Substitutions in a nanobody designed against a DUF4926 domain-containing protein

The starting design was a nanobody (VHH) modelled against a DUF4926 domain-containing protein from Pseudomonadota.

Target sequence: MIYKQYSVVKLKKLNRDFCKEDSIFGDSLPKVGDEAAIVEVYTEPTIGYELECVSENGDTSWLVTFSPEDAVFEVVYEST

Starting design: QVQLVESGGGLVQAGGSLRLSCAASESIDSDGWIGWFRQAPGPEREFVATIRWSDGKTYYRNSVKGRFTISRDNAKNTVYLQMNNMKPEDTAVYYCAAEEGRGIAFFENWKYWGQGTQVTVSS

Backbone model:
Amino acid sequence: MIYKQYSVVKLKKLNRDFCKEDSIFGDSLPKVGDEAAIVEVYTEPTIGYELECVSENGDTSWLVTFSPEDAVFEVVYEST
Amino acid sequence: QVQLVESGGGLVQAGGSLRLSCAASESIDSDGWIGWFRQAPGPEREFVATIRWSDGKTYYRNSVKGRFTISRDNAKNTVYLQMNNMKPEDTAVYYCAAEEGRGIAFFENWKYWGQGTQVTVSS
Repeated sequence: MIYKQYSVVKLKKLNRDFCKEDSIFGDSLPKVGDEAAIVEVYTEPTIGYELECVSENGDTSWLVTFSPEDAVFEVVYEST
Repeated sequence: QVQLVESGGGLVQAGGSLRLSCAASESIDSDGWIGWFRQAPGPEREFVATIRWSDGKTYYRNSVKGRFTISRDNAKNTVYLQMNNMKPEDTAVYYCAAEEGRGIAFFENWKYWGQGTQVTVSS
């Protein structure tokens, strides 16, 4: 399953732990219920989604690269 | 092989401003990013700001947002960090780094690093 760049997903379940090294761009870590935009899609060496979660004031809460297996995603907005 | 050279560091009073420059020896990949990291004594290097070479998209560490501005001059292969309203906690060695479109969230993907420039903010 390959999501399109600039789609928005909600994290329904996390399948791995995250630490500070995973989120060098912000002060928090991914959690269930977060909504994040797919700002980049990487295909080499394997599929990776660069997800950005933004707080209410527009600051980046976290920017983390996910493998498709790292979470269960719900598409809340599909880019065309 | 890209070489990065920082300049513009120095001593500044709290509330003051300083501008850092990072000159790259050759053109950066269009998908690549140049960023600033900093290291105070003891702690690991922390992200400060980054800009994508092709379109100028930026990310900032939340604690510097609104105070620091990263910009680029593609013709000069140079990135600037304008630091305003500086605070003592901004004191650190500032490093320029380059990432080549493999993913900016992983520290390991930042392959090219400058030598660092000292910034000291006195109260």

Residues are numbered sequentially along each chain, not by an antibody scheme. The nanobody lay across a target loop carrying I24 and F25 and the nearby strands. Its framework residues F37 and F47 covered target I24, while F47, T50, Y59 and I104 of the binder gathered around target F25. In CDR3, I104, A105 and F106 rested on target L63, V64 and T65, respectively. Binder R52 and K65 formed salt bridges with target E40 and D59, and binder N62 hydrogen-bonded to the backbone of target T60. Binder E44 sat near target E21, another negative charge.

All structures and outcomes described here are computed predictions, untested by experiment.

Design 1. Under the R52Y substitution in CDR2, interaction with the target was predicted to be disfavored. Arginine had formed a salt bridge with target E40, and with tyrosine the nanobody could not be placed reliably. A neutral ring probably could not replace a positive charge beside that carboxylate. The starting design was retained.

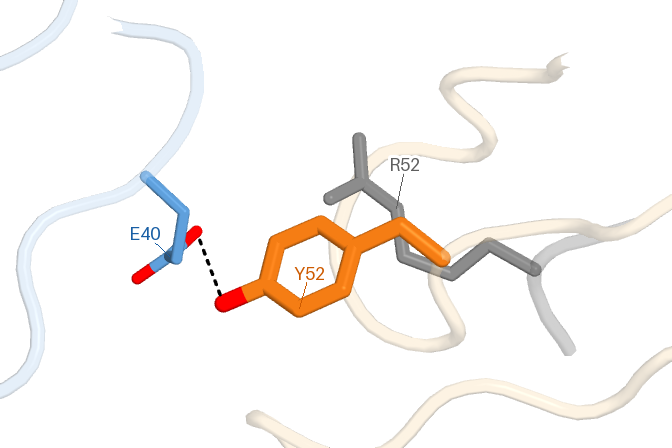
R52Y beside target E40, with the old side chain in gray, the new one in orange and the target in blue. Here and below, any dashes link polar atoms that lie close in one sampled model; the text follows the consensus of the predictions, so the two can differ.

Design 2. The Y59Q variant showed reduced predicted binding and was set aside. In CDR2, tyrosine had leaned on target F25 and L63, whereas the glutamine design had no dependable binding geometry. Glutamine can form hydrogen bonds, but it lacks the broad ring that likely suited this hydrophobic patch.

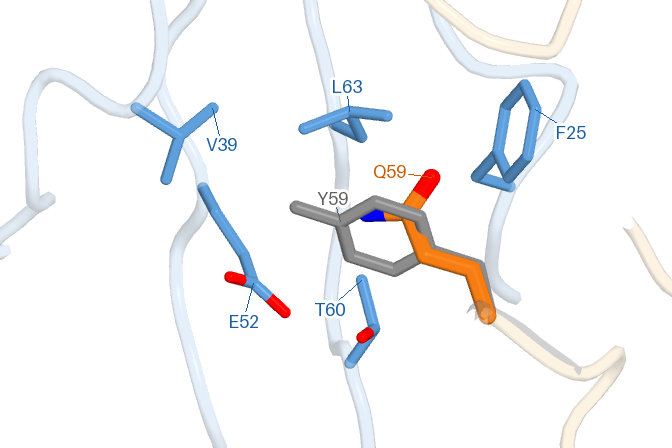
Y59Q, laid onto the earlier design's pose, with target F25, V39, E52, T60 and L63.

Design 3. Taken on its own, I104F in CDR3 appeared to favor binding in the predictions. Phenylalanine kept isoleucine's contacts with target F25 and L63 and also pressed against target E50, to which its backbone formed a hydrogen bond. Elsewhere, binder K57 gained a salt bridge with target E40 and hydrogen bonds to target Y6 and the V39 backbone. Binder K65 lost its bridge to target D59, and binder F106 left target T65. The larger ring may have filled the site better and settled CDR2 against the target. This became the best design so far.

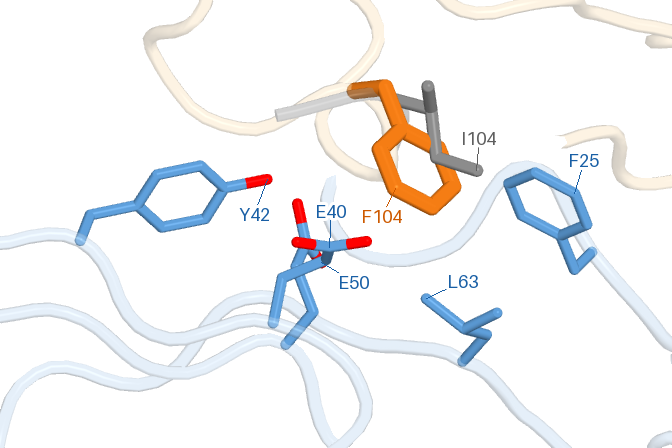
I104F among target F25, E40, Y42, E50 and L63.

Design 4. With F106R added in CDR3, interaction with the target was predicted to be favored. Phenylalanine had been lying against the acidic target residues E21 and D22. Arginine instead hydrogen-bonded to the backbone of target T65, although it approached the positive charge of target R16. Binder Y59 gained a hydrogen bond to target E40, while binder F107 lost a backbone hydrogen bond with target E21. A long polar side chain plausibly suited this charged region better. The best design so far now carried I104F and F106R.

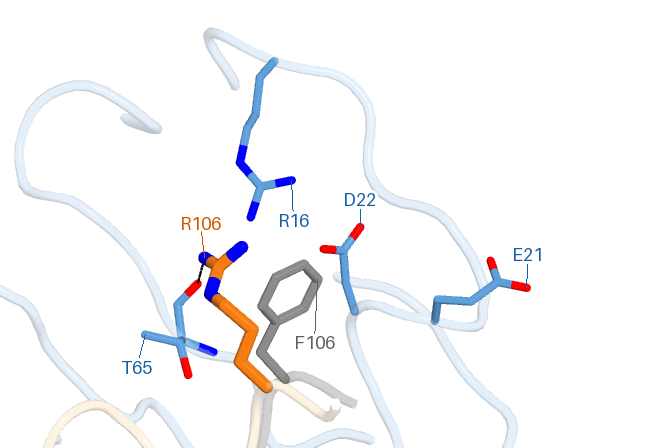
F106R with target R16, E21, D22 and T65.

Design 5. The F104T variant showed greatly reduced predicted binding. The CDR3 phenylalanine had spanned target F25, E50 and L63, and no trustworthy arrangement of the complex emerged with threonine. A small, partly polar side chain probably left too much of that surface uncovered, and F104 stayed.

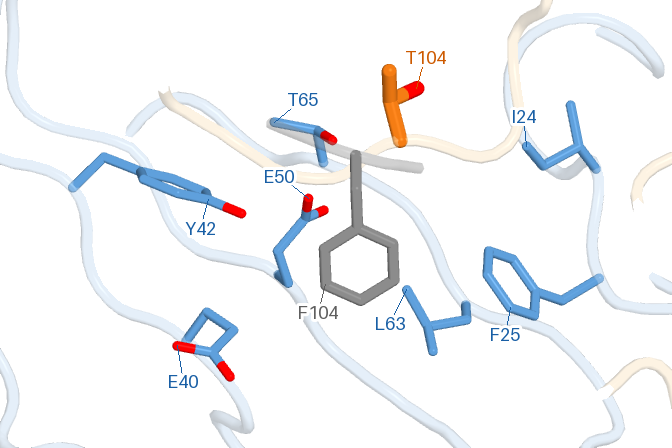
F104T, laid onto the earlier design's pose, with target residues including F25, E50 and L63.

Design 6. By itself, A105Y in CDR3 appeared to disfavor modelled binding strongly. Alanine had nestled against target F25, L63 and V64, with its backbone hydrogen-bonded to target E50. The tyrosine design found no convincing fit, suggesting that a space suited to a methyl group could not take a ring. Alanine was kept.

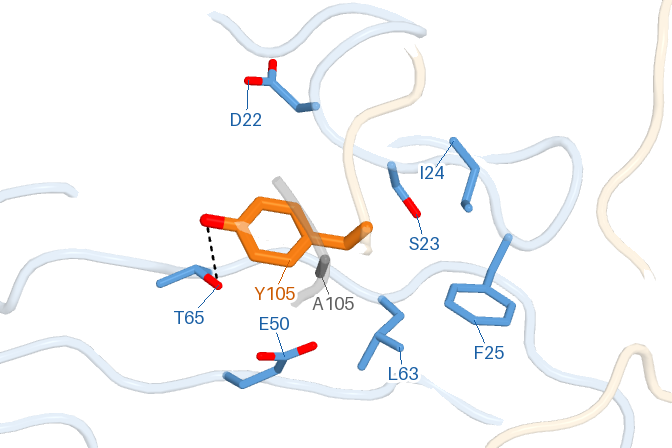
A105Y with target residues including I24, F25, E50 and L63.

Design 7. Under Y59V, the computed interaction was heavily disfavored. By this stage the CDR2 tyrosine touched target F25, V39 and L63 and hydrogen-bonded to target E40. With valine, the nanobody's placement was uncertain. Valine is hydrophobic, but it has no hydroxyl and was probably too short to span the patch. Y59 remained.

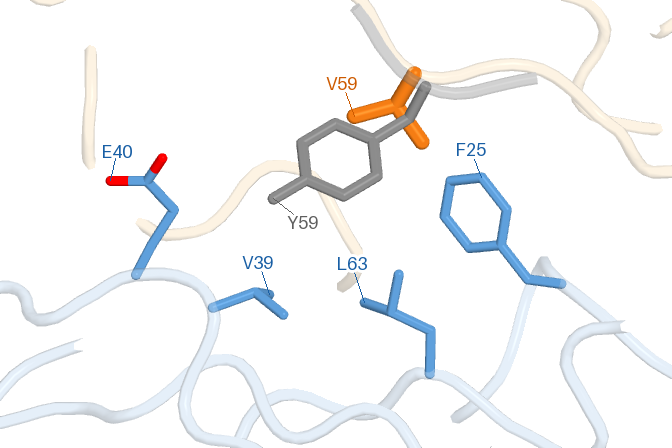
Y59V beside target F25, V39, E40 and L63.

Design 8. The F104L variant showed weaker predicted binding and was not kept. Leucine preserved this CDR3 position's contacts with target F25, E50 and L63, including the backbone hydrogen bond. The differences lay elsewhere: binder W33 came away from target E40, and binder Y59 lost its contact with target V39 and its hydrogen bond to E40. A new salt bridge between binder R106 and target D22 evidently did not compensate. The phenylalanine ring may have helped to seat the neighboring loops.

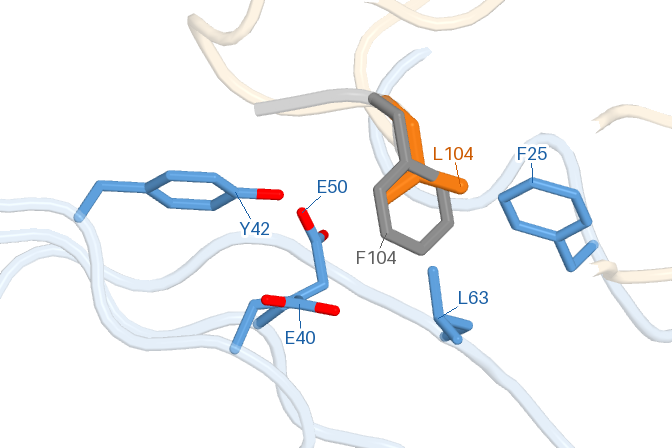
F104L among target F25, E40, Y42, E50 and L63.

Design 9. Taken alone, R102S in CDR3 appeared roughly neutral for predicted binding. Arginine had rested on target P45, whereas serine only grazed target Y42 and T65, and binder A105 lost touch with target F25. Neither lost contact seemed to contribute much. With no clear gain, the best design so far kept R102.

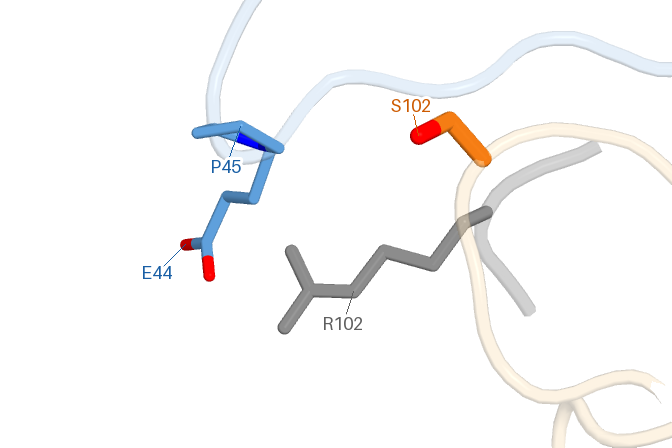
R102S near target E44 and P45.

Design 10. With Y59H, interaction with the target was expected to be disfavored. Histidine still met target F25 from CDR2, but it gave up tyrosine's contacts with target V39 and L63 and the hydrogen bond to target E40. A smaller, more polar ring apparently did only part of the job, so tyrosine was retained.

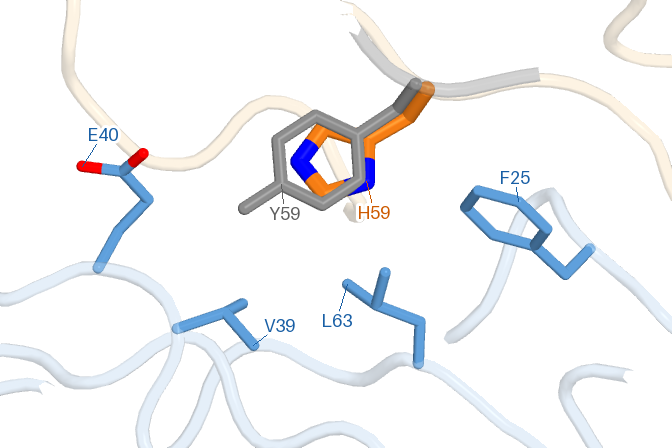
Y59H beside target F25, V39, E40 and L63.

Design 11. The G101A variant showed essentially unchanged predicted binding. The CDR3 glycine had only brushed target Y42, and alanine's methyl group made firmer contact with that ring. The added contact may have been too small to matter, and the substitution was not carried forward.

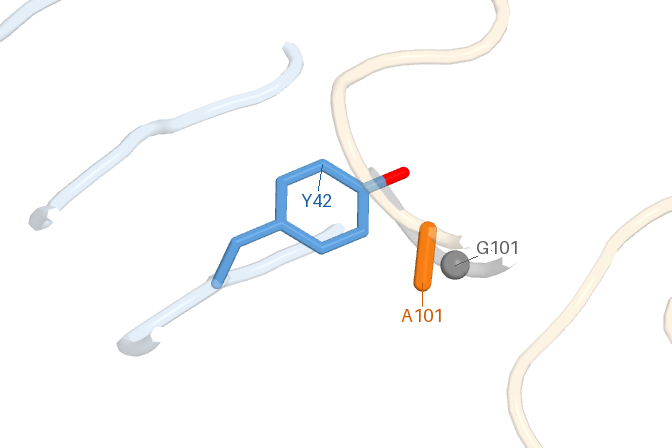
G101A next to target Y42.

Design 12. On its own, A105F appeared to be strongly unfavorable for computed binding. Alanine's close fit against target F25, L63 and V64 gave way to a complex with no well-defined arrangement. Phenylalanine fared like tyrosine at this CDR3 position, which pointed to bulk, more than the hydroxyl, as the likely problem. A105 stayed.

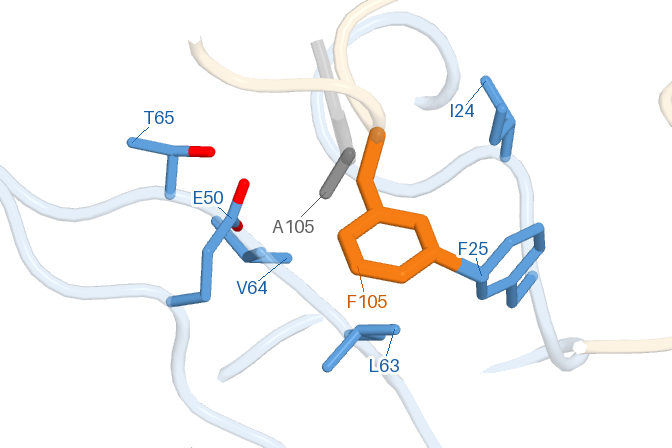
A105F with target I24, F25, E50, L63, V64 and T65.

Design 13. Under D55N in CDR2, interaction with the target was predicted to be strongly favored. Neither aspartate nor asparagine made lasting contact with the target, and binder A105 lost its contact with target F25, so the contacts did not explain the gain. One possibility is that removing a negative charge eased longer-range repulsion from this acidic target. D55N joined I104F and F106R in the best design so far.

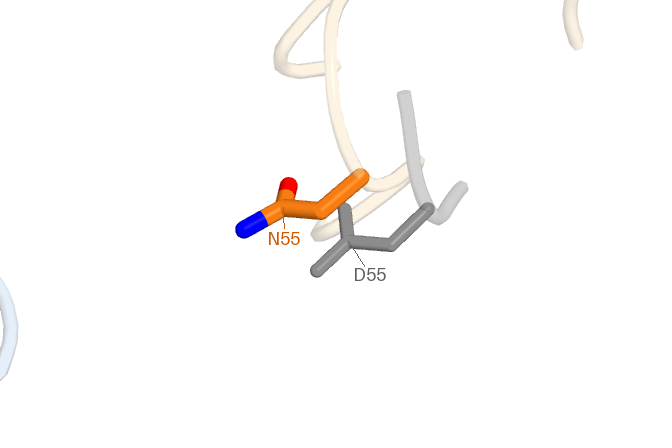
D55N, with no target residue close enough to be drawn.

Design 14. The Y59L variant showed sharply reduced predicted binding. The CDR2 tyrosine now lay against target F25, V39, E40 and L63, hydrogen-bonding to E40 and the V39 backbone. The leucine design could not be positioned with any certainty and was dropped. Together with glutamine, valine and histidine, it suggested that this site needed tyrosine's combination of reach, ring surface and polar tip.

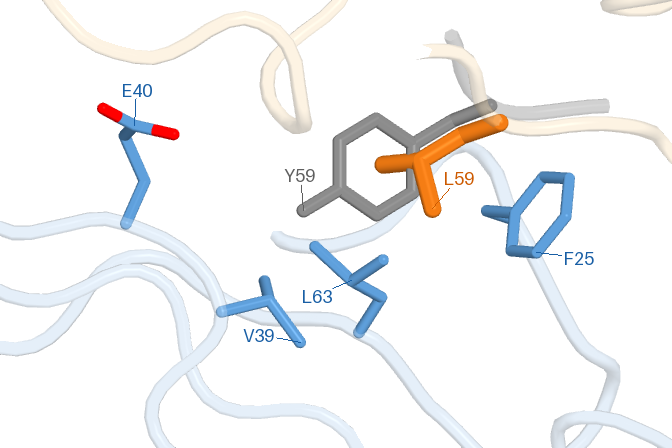
Y59L beside target F25, V39, E40 and L63.

Design 15. Taken on its own, K57L in CDR2 appeared to weaken modelled binding greatly. Lysine had lain along target E40, formed a salt bridge with it, and hydrogen-bonded to target Y6 and the V39 backbone. Leucine made only glancing contact with Y6 and E40. The loss of the charged amino group, which those polar bonds required, was the likely cause. K57 was kept.

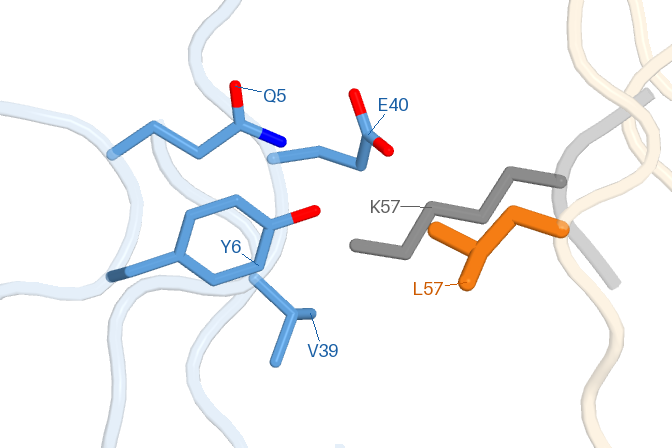
K57L with target Q5, Y6, V39 and E40.

Design 16. With G101N, the computed interaction was largely unaffected. Glycine had skimmed target Y42 and E44, while asparagine settled against Y42. As with alanine, closer contact brought no clear benefit, suggesting that this CDR3 position was tolerant but contributed little. Glycine remained.

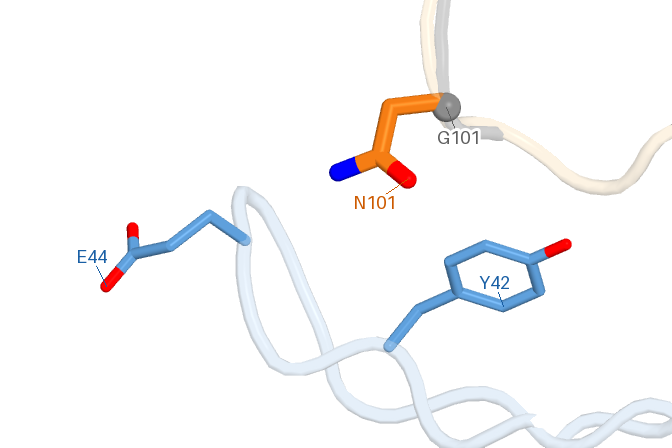
G101N near target Y42 and E44.

Design 17. The F104N variant showed much poorer predicted binding and was discarded. Asparagine kept the contact with target F25 and the backbone hydrogen bond to target E50, and its side chain also bonded to E50. However, phenylalanine's packing against target E50 and L63 disappeared. Binder K57 and Y59 no longer pressed on target E40, and Y59 lost its hydrogen bond there. Binder T50 met target F25, while binder E44 drew near the like-charged target E21. An added hydrogen bond apparently could not replace a large hydrophobic surface in CDR3.

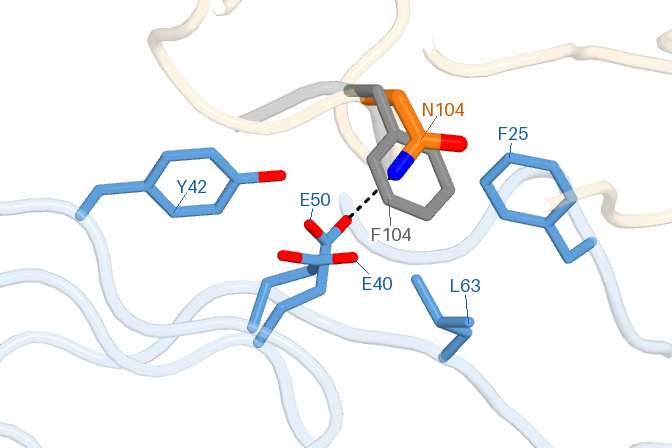
F104N among target F25, E40, Y42, E50 and L63.

Design 18. By itself, R106H in CDR3 appeared to disfavor predicted binding. Arginine had sat near the like charge of target R16, whereas histidine hydrogen-bonded to the backbone of target E21. These contacts did not account for the decline. Arginine's positive charge may have suited the target's overall acidity better than either phenylalanine or a mostly neutral histidine. R106 stayed.

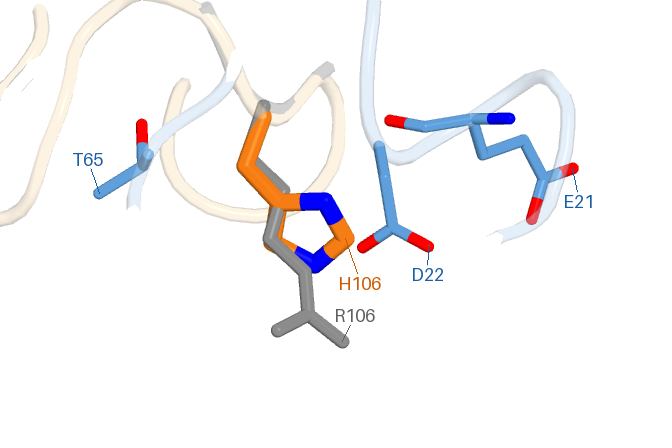
R106H with target E21, D22 and T65.

The best design overall was design 13, which combined D55N, I104F and F106R. Its predicted binding was far better than that of the starting design, and its interface was modelled with moderate confidence.

Final design: QVQLVESGGGLVQAGGSLRLSCAASESIDSDGWIGWFRQAPGPEREFVATIRWSNGKTYYRNSVKGRFTISRDNAKNTVYLQMNNMKPEDTAVYYCAAEEGRGFARFENWKYWGQGTQVTVSS

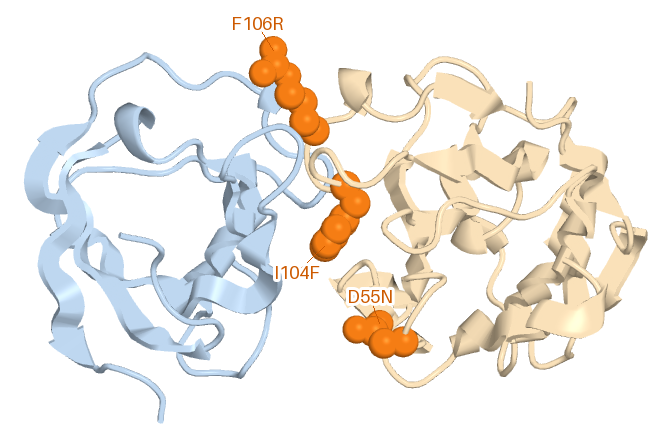
The whole final complex, with the target in pale blue, the binder in pale orange and the side chains that differ from the start as orange spheres.

The predictions favored a binder that covered the target's hydrophobic I24, F25 and L63 and supplied polar partners around target E40. In CDR3, that meant phenylalanine at 104 and a small alanine at 105, both with backbone hydrogen bonds to target E50. In CDR2, it meant tyrosine at 59, linking the hydrophobic patch to E40, and the positive side chains R52 and K57 paired with that glutamate. Binder F37, F47 and F107 covered target I24, and binder W33 met target E40 and Y42, though these positions were never varied. Arginine at 106 and neutral asparagine at 55 were also preferred, possibly because they complemented an acidic target.

The predictions argued against aromatic bulk at binder position 105, smaller or polar residues at 104, every tested replacement of Y59, and removal of the positive charge at 52, 57 or 106. Positions 101 and 102 tolerated the substitutions tried, but gained nothing clear from them.